Client: What surface of the target does the binder cover?

Consultant: Mainly a face formed by two helices, plus an adjoining strand, where hydrophobic side chains lie among polar and charged ones. The target is a RelE/StbE family mRNA interferase toxin from Hyphomicrobiales, or possibly one domain of it. Every structure and outcome here is a computational prediction, not an assay result.

Client: The target sequence is MPTRTRTAVYPCATSGKSSALNISFTADALADLENIHGFISEHDRQSAQNTIARILQSIAMLEQFPLIGRPGRVRSTRELTIPGLPYFAVYRIASETEVDVIGVLHTRMIYPRQDH

The starting design, a 90-residue minibinder, is MYERIIRRLRRIIKRRIDELLEEMQEQRGGFISEEDIFEFLFLVYLLTVLRRNGAVDVDEVAEHFGISKDEVEERLKMLLREALEEEEAA

Edits always name binder residues, and each candidate is compared with the baseline, the best design so far. What does E34Q+L41F do?

Consultant: It is predicted to diminish binding sharply. In the second binder helix, L41 nestles against target H37, Q49 and I52. Phenylalanine leaves Q49 and spreads toward target L30, L33 and E34, while binder position 34 loses its backbone hydrogen bond to Q49. The binder sits differently, perhaps because the ring is too bulky, though either edit could be responsible.

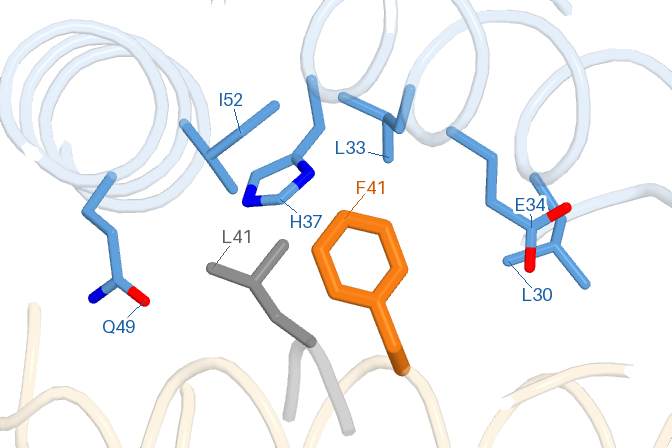
L41F beside target L30, L33, E34, H37, Q49 and I52, with the old side chain gray, the new one orange and the target's residues blue. In every panel, a dashed line is a polar contact in that particular model; the description keeps to bonds found in a majority of the models.

Client: And Q25F+E63R?

Consultant: That scores above the baseline and replaces it. In the first binder helix, Q25 rests only on target I23, whereas phenylalanine also reaches target F25, L56 and A60. Covering that hydrophobic patch plausibly helps, but the edits aren't tested separately. In the third helix, binder position 63 keeps its backbone hydrogen bond to target R45.

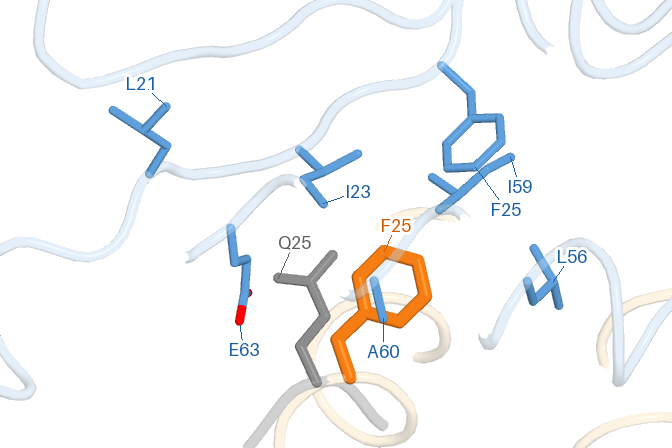
Q25F with target I23, F25, L56 and A60.

Client: What about E34L+H64F?

Consultant: Affinity is expected to fall steeply. Binder E34 now only grazes target Q46 and Q49, and the backbone of binder H64 hydrogen-bonds to target R45. Both become hydrophobic beside polar neighbors, which may be unfavorable, but no reliable placement emerges to show why.

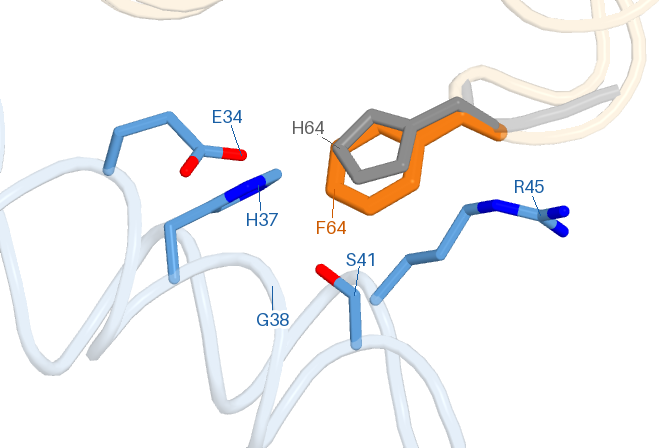
H64F laid onto the earlier design's pose, near target E34, H37 and R45.

Client: How does Y45H+T48V+A90Q fare?

Consultant: It is predicted to boost binding, so all three edits join the baseline. Binder Y45 simply leans on target E34, while histidine hydrogen-bonds to it. One helical turn along, valine settles against that same glutamate, which threonine only brushed. Either could explain the gain; binder position 90 has no lasting target contact before or after.

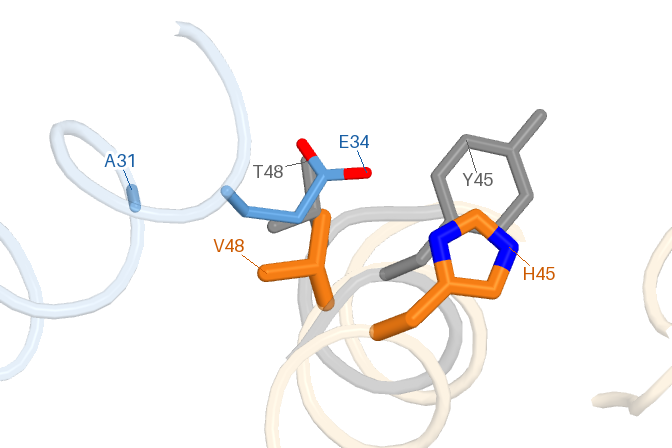
T48V and Y45H beside target A31 and E34.

Client: What happens with L41H+R51L?

Consultant: It scores far below the baseline. Histidine meets target E34 and H37 but abandons Q49 and I52, suggesting that a polar ring fills leucine's place poorly. Binder position 51 skims target A27 either way. Binder V48 also leaves target E34, and the backbone bonds to target R45 vanish.

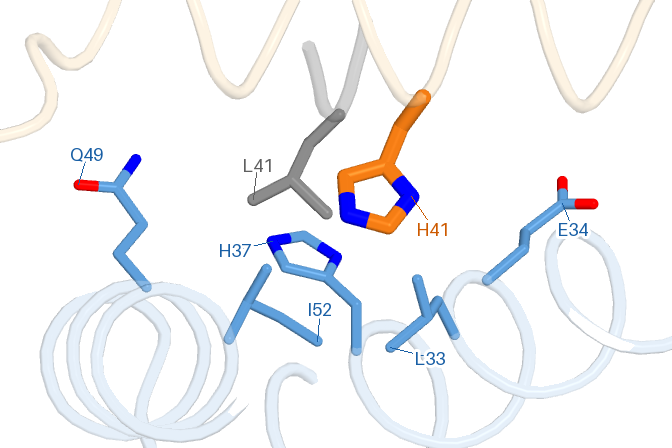
L41H among target E34, H37, Q49 and I52.

Client: And E26R+F31V+F40W?

Consultant: Predicted binding is about unchanged, so the baseline stays. Binder F40 lies on hydrophobic target L30, L33, I52 and L56. Tryptophan keeps the leucines but loses I52, and binder F25 parts from target F25. Binder R26 and V31 merely graze target N22 and Q57, respectively.

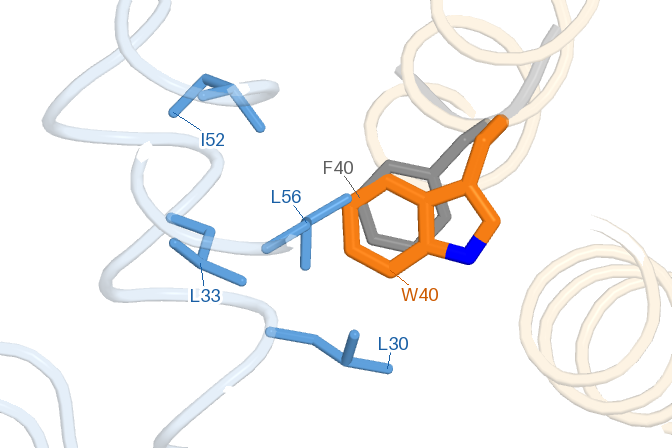
F40W against target L30, L33, I52 and L56.

Client: What does E23D+Q27Y+F65Y give?

Consultant: It is expected to reduce affinity. Tyrosine at binder position 65 rests on target H37 as phenylalanine does, D23 stays clear of the target, and the loop's Y27 only brushes target Q64. These contacts don't explain the drop.

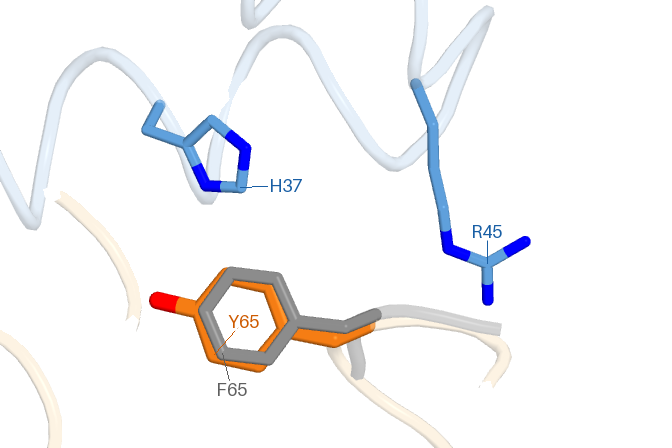
F65Y near target H37 and R45.

Client: How about I37M+L41H+F65L?

Consultant: Predicted binding diminishes greatly. Methionine keeps target A53 but trades Q49 for I52. Binder H41 hydrogen-bonds to target E34 yet again leaves Q49 and I52, and L65 loses target H37. The backbone bonds to target R45 go too. New contacts from binder K14 and R51, with the target's F25 backbone and A27, apparently cannot compensate.

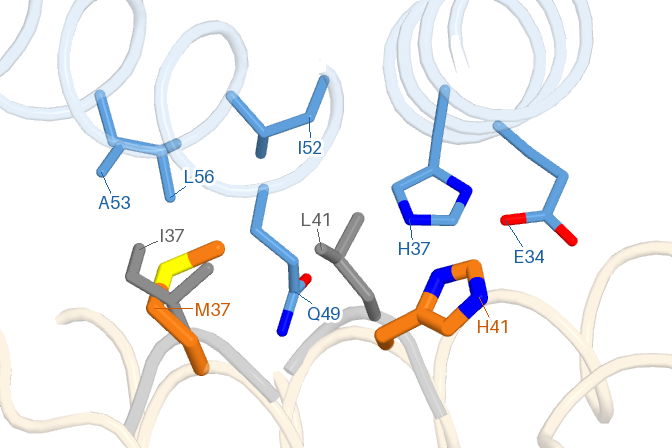
I37M and L41H with target E34, H37, Q49, I52 and A53.

Client: And L21T+E34Q+L41F?

Consultant: This scores well below the baseline, by a large margin. Threonine still touches target F25, as leucine does, and binder Q34 stays peripheral. Binder F41 again gives up target Q49, and the binder shifts, pulling its F40 off target L56 and its F65 off target H37. That fits crowding at position 41, though L41F again comes with E34Q.

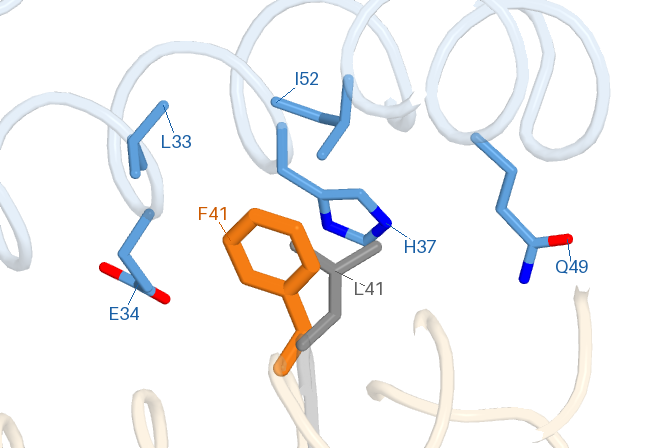
L41F beside target L33, E34, H37, Q49 and I52.

Client: What is the outcome for F25G+L41A+F65I?

Consultant: A large expected reduction in affinity, with no dependable bound arrangement. The edits remove the ring covering target I23, F25, L56 and A60, shorten the leucine against H37, Q49 and I52, and replace the ring on H37. Losing so much hydrophobic contact is a likely cause.

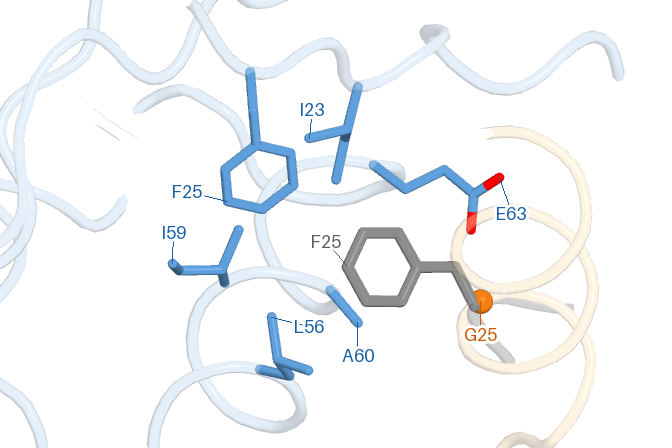
F25G near target I23, F25, L56 and A60.

Client: What about just E26R+F31V?

Consultant: It scores level with the baseline. Binder position 26 makes no persistent contact, and loop position 31 skims target Q57 with either side chain. Since the pair is also neutral with F40W added, that tryptophan seems tolerated without being helpful.

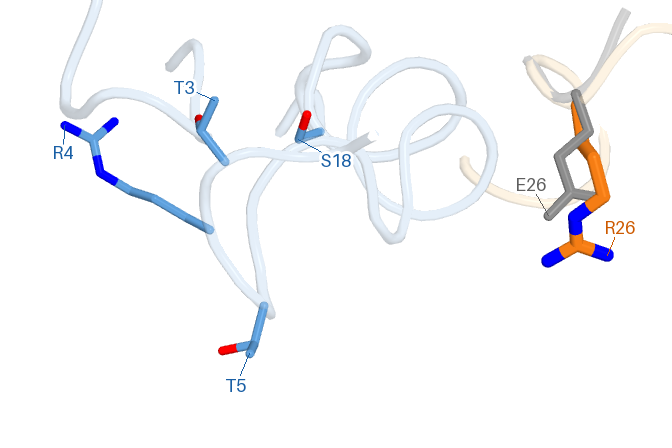
E26R with target T3, R4, T5 and S18.

Client: And F25R+H64R?

Consultant: Expected affinity hardly moves. Binder R25 keeps target I23 and A60, loses target F25 and L56, and forms a salt bridge with target E63. Binder R64 preserves histidine's hydrogen bonds to target H37 and R45, adding a salt bridge and other contacts with target E34. Charge pairing may offset the lost hydrophobic cover, but the baseline stays.

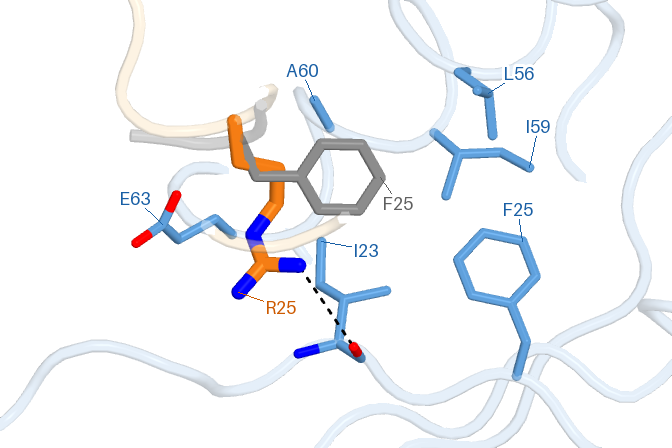
F25R with target I23, F25, L56, A60 and E63.

Client: How does G29Y+F40W+H64W compare?

Consultant: It scores about the same. Binder Y29 finds no stable partner, and W40 again loses target I52. Binder W64 retains the hydrogen bonds to target H37 and R45 and adds contact with target E34 and G38, so a large ring appears to fit there. Meanwhile, binder F25 leaves target F25, and binder V44 leaves target E34.

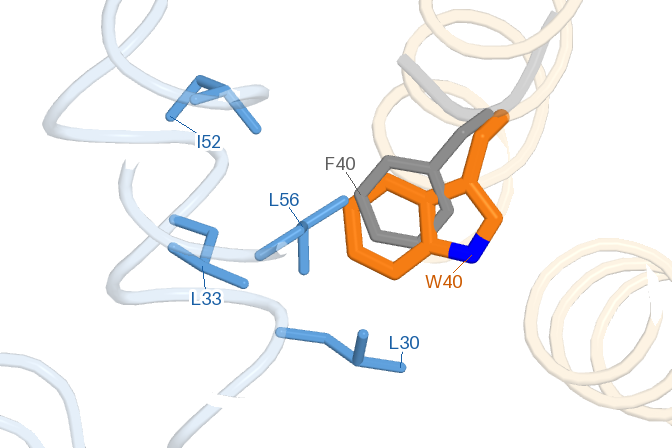
F40W among target L30, L33, I52 and L56.

Client: What does L21A+F65M do?

Consultant: It is predicted to diminish binding severely. Alanine scarcely reaches target F25, which leucine covers, and methionine leaves target H37, only grazing R45. Binder F40 also loses target L30, although binder K14 gains a hydrogen bond to the target's F25 backbone. Loosening both ends of the interface probably accounts for the loss.

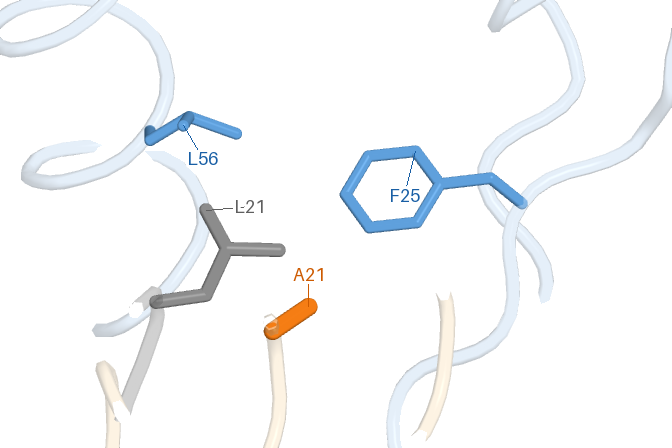
L21A near target F25 and L56.

Client: And I37Y+L47H?

Consultant: It falls far below the baseline in predicted binding. Tyrosine trades target A53 for H37 and I52, hydrogen-bonding to H37, while binder H47 moves onto target A27. The binder shifts: its M24 and R51 gain contacts, but its I32 leaves target Q57 and its F40 leaves target L30 and L33. The new contacts seem to come at the expense of the central hydrophobic fit.

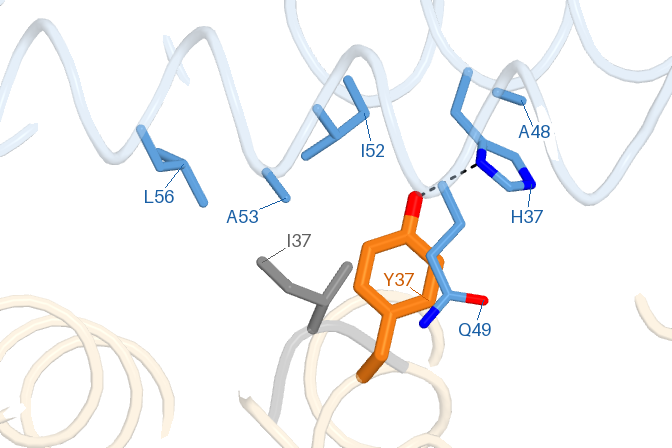
I37Y among target H37, Q49, I52 and A53.

Client: What about G30Y+H45R+G66E?

Consultant: It is expected to reduce affinity. Binder R45 replaces histidine's hydrogen bond to target E34 with a salt bridge, binder E66 pairs with target R45, and the backbone of binder Y30 bonds to target Q57. However, binder L41 loses target Q49, F65 loses target H37, and R63 loses its bond to target R45. Replacing flexible glycines may strain the loops, though that is an inference.

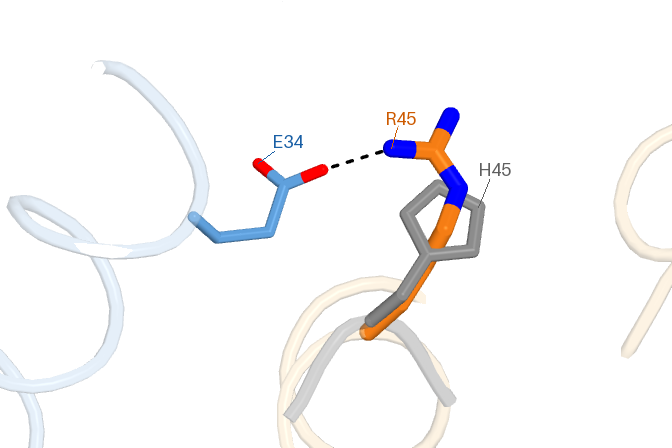
H45R beside target E34.

Client: Which design comes out best overall?

Consultant: The one carrying Q25F+E63R and Y45H+T48V+A90Q. It scores far above the starting design, with a confidently predicted interface.

Its sequence is MYERIIRRLRRIIKRRIDELLEEMFEQRGGFISEEDIFEFLFLVHLLVVLRRNGAVDVDEVARHFGISKDEVEERLKMLLREALEEEEAQ

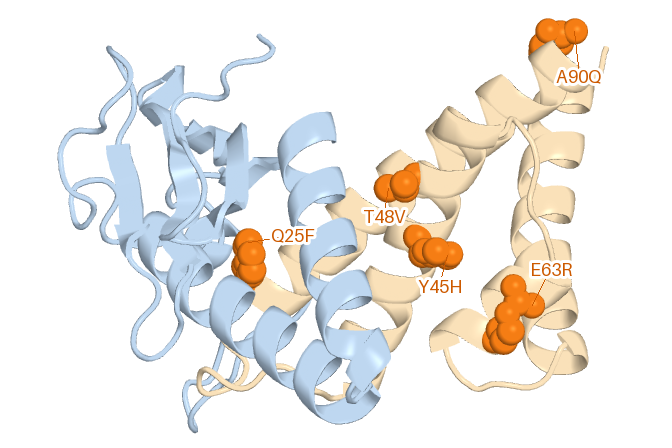
The whole final complex, with the target pale blue, the binder pale orange and side chains that differ from the start as orange spheres.

Client: So what does this target want from a binder?

Consultant: The predictions favor a snug hydrophobic center: binder F40 over target L30, L33, I52 and L56, binder L41 against H37, Q49 and I52, and binder I37 on Q49 and A53. Near the target's strand, they favor binder L21 and a large side chain at 25, either phenylalanine or, alongside H64R, arginine. Target E34 appears well served by binder H45 and V48. At the other end, they favor binder F65 on target H37, with the backbone at binder 63 and 64 bonded to target R45.

They disfavor candidates that replace binder E34, I37, L41 or F65, or shrink position 21, although those edits always come with others. Extra salt bridges and hydrogen bonds bring no predicted gain when existing contacts are lost along the way.